# Fitting a minibinder to a rose pentatricopeptide protein

The surface this binder covers is a stretch of neighbouring helices and short loops on a putative pentatricopeptide protein from Rosa chinensis. Aromatic rings lie exposed there among threonines, amides and a few charged side chains. The binder is a helical miniprotein of 92 residues. Every structure and binding effect described here is computed, and none has been measured.

Target sequence: MLHSRPLPSVFLFTQILGQLVKLKQYSAVISLNRQMGLIGIVPNDYTLNTIINCYCHLNQMGFSLSVLAQFFKSGLQPDVFTLNTLINGFILENQVAKATALFTKMVEGGYCKPDVFTFNTVIKGFCMMGNNSAAMQLLRKMEERGYEPEPDVVTYTTII

Starting binder sequence: SEEEYRRELEKLEEELEKLEKRAERLNNREQFESPEVTIKEYEELLEELRKLRERIKELKRKYPSEEIEELLEDAEAAIRFVEQNIEELRRR

Predicted complex (target, then binder):
């Protein structure tokens, strides 16, 4: 009887995707993910987050949102890192209003608790637009007694 | 015994899967954090992976099998992944 080996570890594909992202080969990541799907490899949350990030870097936020819909269809739940990636993507496309709308939904809706990176990214977006008043308003909110998250070194250096 | 082996193998597999998921989360997050913080988190993960590797080697000595050999290879791959990411971050 011939003995067959199982498919490689899912983590091997994580390694390949991660290295391609570091090489800024974003289209290759998307292509590889499609090929993985064709041979029956089911994406996990890392893979979907990585594809969202790649579309963000390609200035294709519409496709990033389509992958977010795939999160829900796959029974996976977007987490704070998924949302942070989308917020950063909107900032990179100079769509600060959409980034702040998503941020507001996170804070008000209670779907996912924003972390310090979430706030720092939105603050960065305001600063890039020259809206230092909005950036300072958000920093003051973070500094309120008992507020979480508290500002960190990156928060303050982002404002300068 | 076979039952003891299966129980320990499953435990080690679950622990490796948790550490692999932690590596994935750190890799996603590193673009959003300072290199110093991320390196420290990777170093903590690397220590846990190395401890897990030694436990896998111990089970392999007691119960050699293709399954435990494959698990060891997976642990070594995770270690290399984390080591490479640490090295890359230090060059920035």
């Amino acid at each position: 009887m011939l003995h067959s080996r199982p498919l490689p570890s899912v983590f091997l594909f994580t390694q390949i995707l991660g290295q391609l992202v570091k090489l800024k080969q974003y289209s290759a990541v998307i292509s590889l993910n499609r090929q993985m799907g064709l041979i029956g490899i089911v994406p996990n949350d890392y893979t979907l987050n990585t594809i969202i990030n790649c579309y963000c870097h390609l200035n294709q936020m519409g496709f990033s949102l389509s992958v977010l819909a795939q999160f829900f269809k796959s029974g996976l739940q977007p987490d704070v890192f998924t949302l942070n990636t989308l917020i950063n993507g909107f900032i990179l496309e100079n769509q600060v209003a959409k980034a702040t709308a998503l941020f507001t939904k996170m804070v008000e809706g209670g779907y996912c608790k924003p972390d310090v990176f979430t706030f720092n990214t939105v603050i960065k977006g305001f600063c890039m637009m020259g809206n230092n008043s909005a950036a300072m308003q958000l920093l003051r909110k973070m500094e309120e007694r008992g507020y979480e998250p508290e500002p960190d070194v990156v928060t303050y250096t982002t404002i300068i | 015994s076979e039952e003891e082996y299966r129980r320990e193998l499953e435990k080690l597999e679950e622990e490796l899967e948790k550490l692999e998921k932690r590596a994935e989360r750190l890799n996603n997050r590193e673009q959003f954090e300072s290199p110093e913080v991320t390196i420290k988190e990777y170093e903590e993960l690397l220590e846990e992976l190395r401890k897990l590797r030694e436990r896998i080697k111990e089970l392999k000595r007691k119960y050699p099998s293709e399954e435990i050999e494959e698990l060891l290879e997976d642990a070594e791959a995770a270690i290399r992944f984390v080591e490479q990411n640490i090295e890359e971050l230090r060059r920035r």

At the outset, the binder's first helix runs across target Phe11 and Tyr46, the following loop reaches target Phe117, and the third helix meets target Gln15 and Lys22. Each variant changes the parent, meaning the best binder so far.

## 1. Positions 27 and 32

The first variant has tryptophan in place of Asn27 and histidine in place of Phe32. Asn27, in the first helix, lies against target Tyr46 and hydrogen-bonds to it, while Phe32, in the loop, rests on target Thr85 and Phe117. Relative to the parent, the pair is likely very detrimental to binding. No reliable complex emerges, so neither change can be singled out.

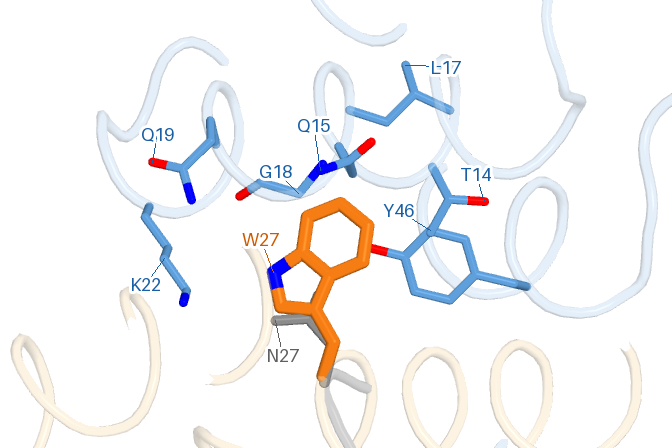
Tryptophan (orange) in place of Asn27 (gray), laid onto the parent's pose, with target residues in blue, including Thr14, Lys22 and Tyr46. Dashes in these pictures mark polar contacts in a single prediction; the description keeps to bonds found in a majority of the models.

## 2. Positions 34 and 78

Next come proline in place of Ser34, a loop residue with no steady target contact, and glycine in place of Ala78, which grazes target Phe11 from the third helix. In silico, these changes should raise affinity, and both are carried forward.

Pro34 now sits against target Phe117, while Gly78 still only brushes target Phe11. Binder Leu16 gains target Phe11, and binder Glu20 and Glu24 reach target Val10, although Glu24 leaves target Phe11 and Thr14. Proline may steady the loop and glycine may let the helices settle differently, but their contributions cannot be separated.

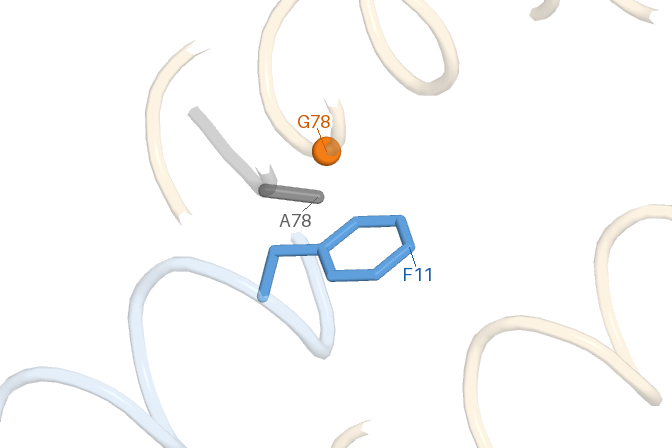
Glycine in place of Ala78, beside target Phe11.

## 3. Positions 27 and 78

Here we have glutamine in place of Asn27, which touches target Thr14 and hydrogen-bonds to target Tyr46, and tyrosine in place of Gly78, at the edge of target Phe11. The prediction for this pair is much weaker affinity. The binder finds no convincing placement, perhaps because one or both larger side chains crowd the interface.

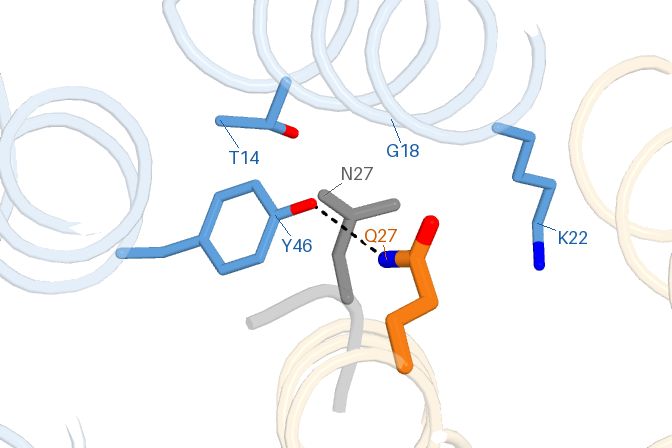
Glutamine in place of Asn27, with target Thr14, Gly18, Lys22 and Tyr46.

## 4. Position 21

The single change is tyrosine in place of Lys21, a first-helix residue salt-bridged to target Asp45. With it, the modelled binder appears to underperform the parent. The tyrosine hardly reaches that aspartate, and hydrogen bonds from binder Gln31 to target Asn53 and binder Asn85 to target Gln15 disappear. The ring probably offers too little in return for these polar contacts.

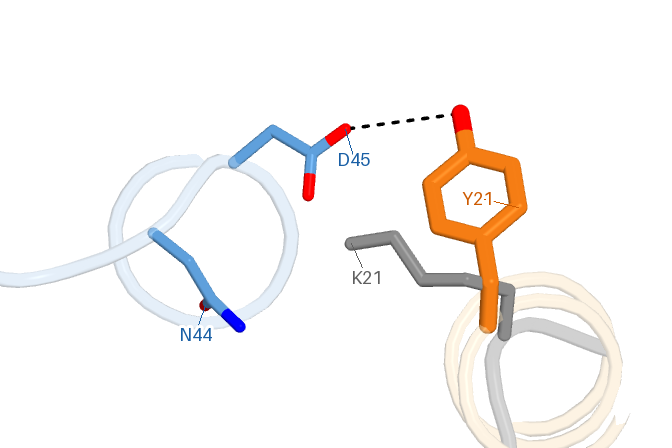
Tyrosine in place of Lys21, with target Asn44 and Asp45.

## 5. Positions 29 and 31

This variant puts tyrosine in place of Arg29, which skims target Phe81 from the end of the first helix, and methionine in place of Gln31, a loop residue hydrogen-bonded to target Asn53 and His57. The double change compromises predicted affinity. Tyr29 lies on target Phe81 and Met31 on target Asn53, but the glutamine's hydrogen bonds are gone, and the added packing may not repay them.

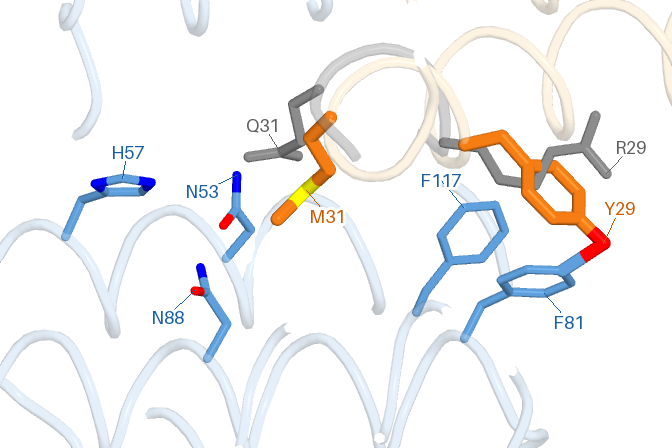
Methionine in place of Gln31 and tyrosine in place of Arg29, with target residues including Asn53, His57 and Phe81.

## 6. Positions 27 and 88

Valine in place of Asn27, the partner of target Thr14 and Tyr46, comes with arginine in place of Glu88. That third-helix glutamate hydrogen-bonds to target Gln19 and forms a salt bridge with target Lys22. The combination is likely detrimental to binding compared with the parent.

Val27 keeps the packing but cannot hydrogen-bond to target Tyr46, and Arg88 sets a positive charge against target Lys22. Either could explain the loss. Other contacts also go, including a salt bridge from binder Asp74 to target Arg5.

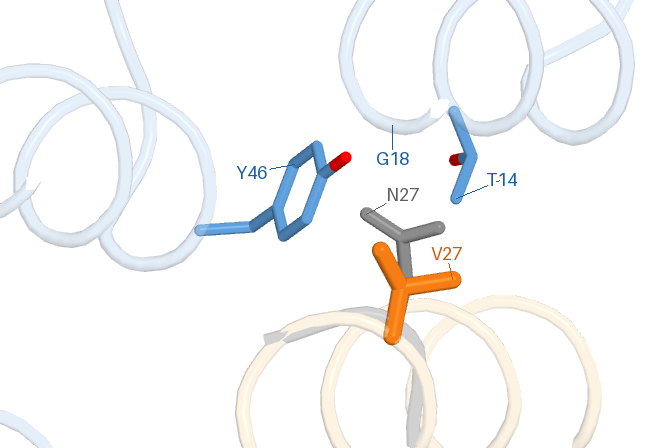
Valine in place of Asn27, with target Thr14, Gly18 and Tyr46.

## 7. Positions 70 and 81

Both changes are in the third helix: tyrosine in place of Glu70, which touches target Arg5, and leucine in place of the binder's own Phe81, which covers target Phe11, Thr14 and Gln15. In silico, they should lower affinity sharply. There is no dependable pose to inspect. Leucine may fill the ring's space poorly, though the tyrosine could also be responsible.

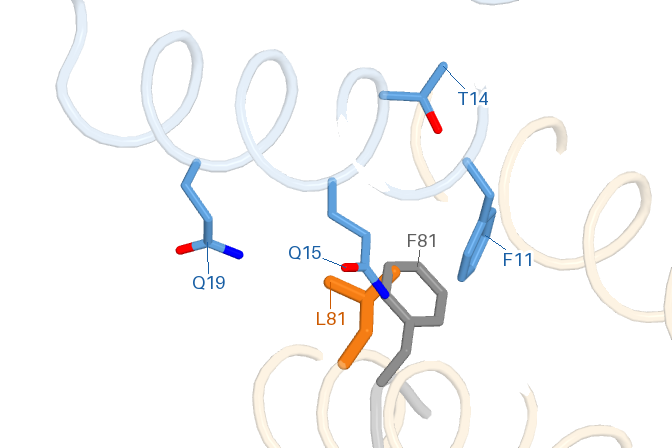
Leucine in place of binder Phe81, with target Phe11, Thr14, Gln15 and Gln19.

## 8. Positions 28 and 78

Now leucine goes in place of Asn28, and glutamate in place of Gly78 beside target Phe11. From the first helix, Asn28 contacts target Tyr46 and Phe81 and hydrogen-bonds to target Thr50. For this pair, the computed result is weaker affinity.

Leu28 meets target Tyr46 and Asn49, and Glu78 hydrogen-bonds to target Gln15. The binder shifts, so that target Phe11 faces binder Glu17, Lys21 and Glu24 and loses binder Leu16 and Ala23. Those charged neighbours plausibly suit the ring less well.

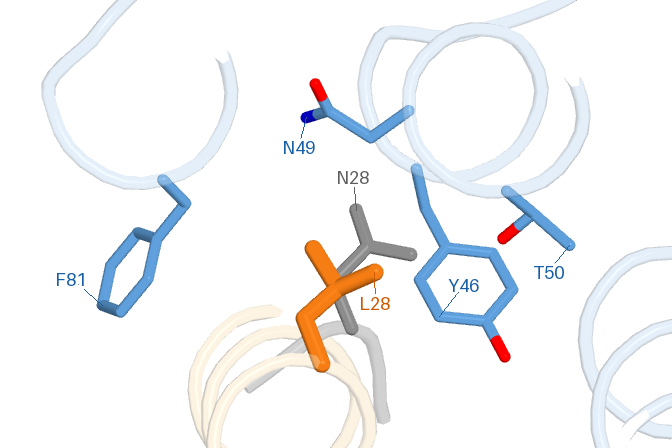
Leucine in place of Asn28, with target Tyr46, Asn49, Thr50 and Phe81.

## 9. Positions 24 and 88

Histidine in place of Glu24 is paired with serine in place of Glu88, the partner of target Gln19 and Lys22. Glu24, in the first helix, lies against target Val10 and Tyr46 and hydrogen-bonds to target Asn44, close to the like charge of target Asp45. So changed, the binder is predicted to fall far short of the parent. Its position becomes uncertain, and lost polar contacts at either site could be the cause.

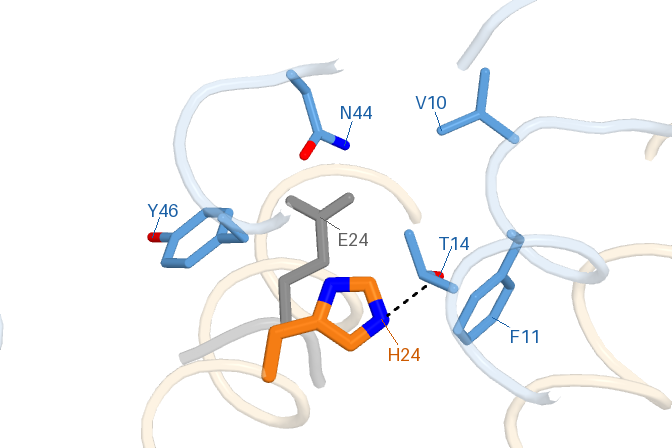
Histidine in place of Glu24, with target Val10, Phe11, Thr14, Asn44 and Tyr46.

## 10. Positions 20 and 30

The first helix takes threonine in place of Glu20, which leans on target Val10 and Phe11, and phenylalanine in place of Glu30, which is salt-bridged to target Lys22. These changes severely compromise expected affinity, leaving no trustworthy model of the complex. Threonine may be too short for the hydrophobic patch, and phenylalanine cannot supply the salt bridge.

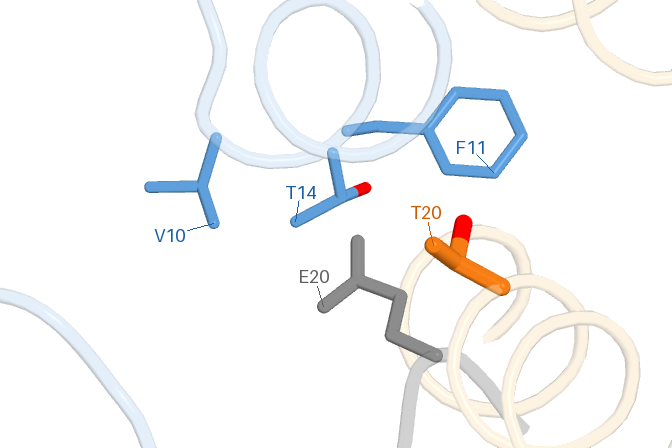
Threonine in place of Glu20, with target Val10, Phe11 and Thr14.

## 11. Position 32

The only change is arginine in place of Phe32, whose ring lies against target Phe81, Thr85 and Phe117. Relative to the parent, this is likely very harmful to binding. No clear binding mode is found. In this parent, a flexible, charged side chain presumably cannot anchor the loop as the ring does.

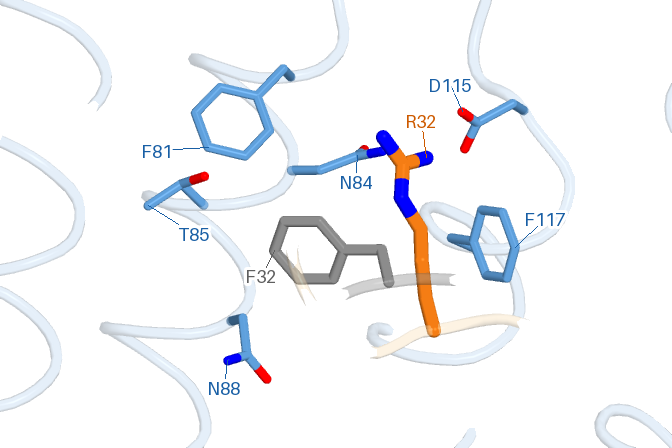
Arginine in place of Phe32, laid onto the parent's pose, with target residues including Phe81, Thr85 and Phe117.

## 12. Positions 30 and 78

This variant has tryptophan in place of Glu30, which pairs with target Lys22, and methionine in place of Gly78, next to target Phe11. By calculation, the two should lower affinity.

Trp30 rests on the lysine without a salt bridge, and Met78 contacts target Gln15. The binder moves, gaining hydrogen bonds to target Thr14 and Gln15 but losing first-helix packing on target Val10 and Phe11. As in variant 8, a shift accompanies a larger residue at 78, which suggests that space there is tight.

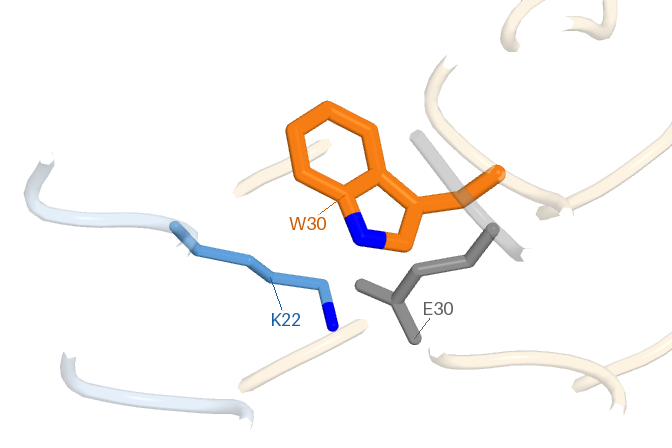
Tryptophan in place of Glu30, beside target Lys22.

## 13. Positions 32 and 77

Arginine in place of Phe32, the ring on target Phe81, Thr85 and Phe117, is combined with isoleucine in place of Ala77, which lightly touches target Ser9 and Phe11 from the third helix. The forecast here is greatly weakened affinity. The binder cannot be placed with confidence. Arginine alone does the same, so isoleucine evidently provides no rescue.

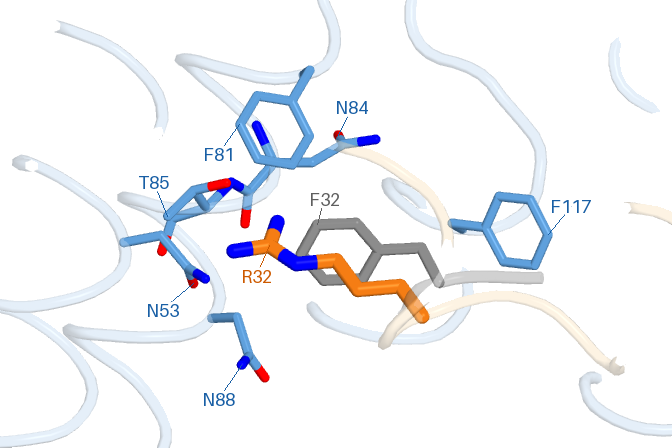
Arginine in place of Phe32, laid onto the parent's pose, with target residues including Asn53, Phe81, Thr85 and Phe117.

## 14. Positions 28 and 32

Arginine in place of Phe32, on the same aromatic patch, is combined with leucine in place of Asn28, which contacts target Tyr46, Thr50 and Phe81. With both in place, the modelled binder appears to outbind the parent, and it becomes the new parent.

Leu28 nestles against target Tyr46, Asn49 and Phe81. Arg32 lies along target Phe81 and Phe117 and hydrogen-bonds to target Thr85. Only the leucine distinguishes this design from variant 11, so it is what makes the arginine acceptable, perhaps by providing a hydrophobic anchor nearby. Whether leucine would help alone is unknown, since variant 8 also changes position 78.

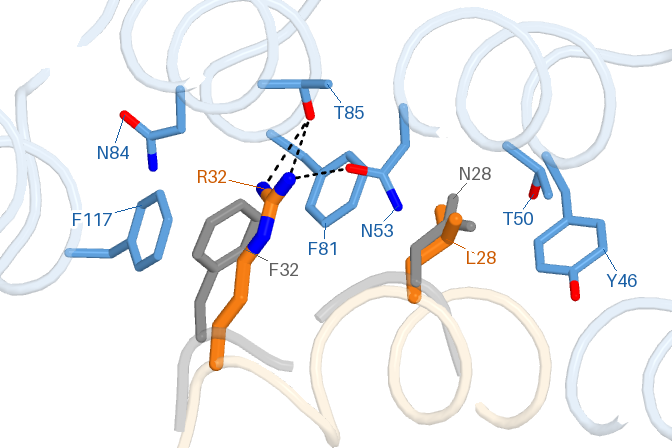
Arginine in place of Phe32 and leucine in place of Asn28, with target residues including Tyr46, Phe81, Thr85 and Phe117.

## 15. Positions 24 and 88

Here tyrosine stands in place of Glu24, which contacts target Val10, Asn44 and Tyr46, and leucine in place of Glu88, which engages target Gln19 and Lys22. The pair badly compromises predicted affinity and yields no credible complex. As in variant 9, a ring at 24 comes with loss of the acid at 88, and either might be to blame.

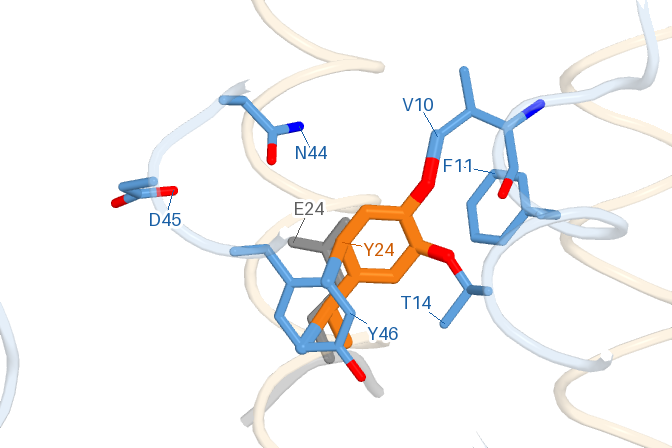
Tyrosine in place of Glu24, with target residues including Val10, Asn44, Asp45 and Tyr46.

## 16. Position 24

This time glutamine goes in place of Glu24, which touches target Val10, Asn44 and Tyr46 and sits near target Asp45. The change is likely beneficial for binding relative to the parent, and it is kept.

Gln24 preserves the packing and the hydrogen bond to target Asn44, and it now touches and hydrogen-bonds to target Thr14. An amide of nearly the same shape probably relieves repulsion from target Asp45 while adding a hydrogen-bond donor. That seems to outweigh the loss of the salt bridge between binder Lys21 and the same aspartate.

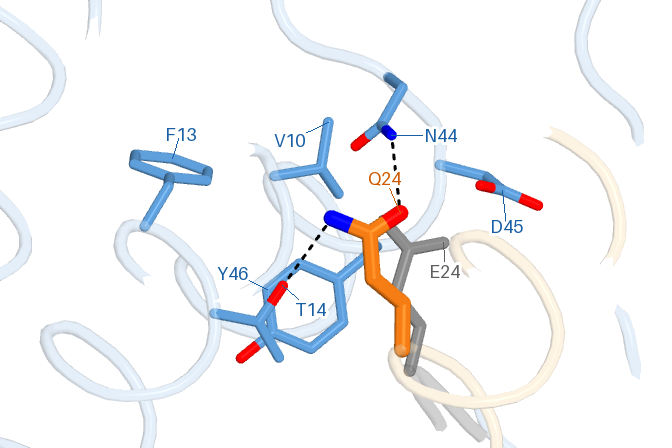
Glutamine in place of Glu24, with target residues including Val10, Thr14, Asn44, Asp45 and Tyr46.

## 17. Position 68

Serine goes in place of Ile68, a third-helix residue with no lasting target contact. In silico, this should leave affinity about the same, and the parent is retained. Serine makes no steady contact either, as expected for a position outside the interface.

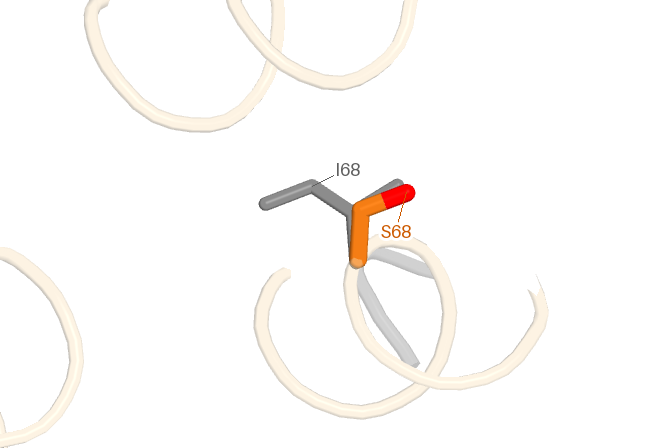
Serine in place of Ile68, with no target residue close enough to be drawn.

## What this target wants from a binder

The best design is variant 16, predicted to bind far better than the start. It carries glutamine in place of Glu24, leucine in place of Asn28, arginine in place of Phe32, proline in place of Ser34 and glycine in place of Ala78.

Final binder sequence: SEEEYRRELEKLEEELEKLEKRAQRLNLREQREPPEVTIKEYEELLEELRKLRERIKELKRKYPSEEIEELLEDAEAGIRFVEQNIEELRRR

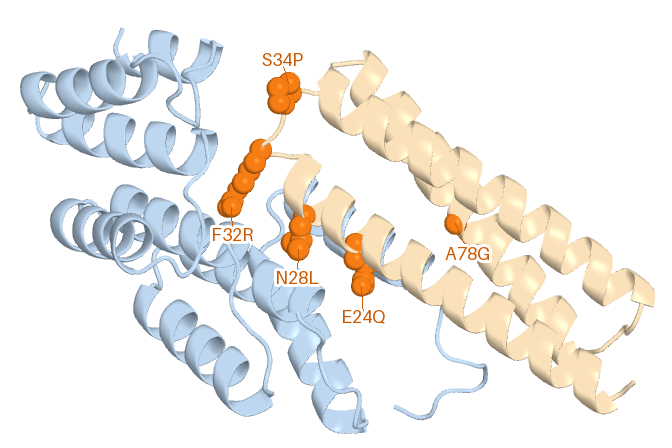
The whole final complex, with the target pale blue, the binder pale orange and the side chains that differ from the start as orange spheres.

The predictions favor mostly nonpolar cover for target Phe11, supplied by binder Leu16, Ala23, Leu49 and Phe81 together with Glu20. Beside that patch they favor neutral amides, with binder Gln24 and Asn27 sharing the hydrogen bonds to target Thr14, Asn44 and Tyr46. Over target Phe81 and Phe117, the preferred arrangement is binder Leu28 with Arg32, in a loop that retains Pro34. Around target Lys22, the best design keeps two acids, binder Glu30 and Glu88, and a hydrogen bond from binder Asn85.

The predictions argue against tyrosine at binder position 21, and against arginine at 32 without leucine at 28. More tentatively, because these changes come only in pairs, they discourage bulk at 78, rings at 24, replacing binder Asn27 or Phe81, giving up the polar side chain at 31, and removing either acid that faces target Lys22.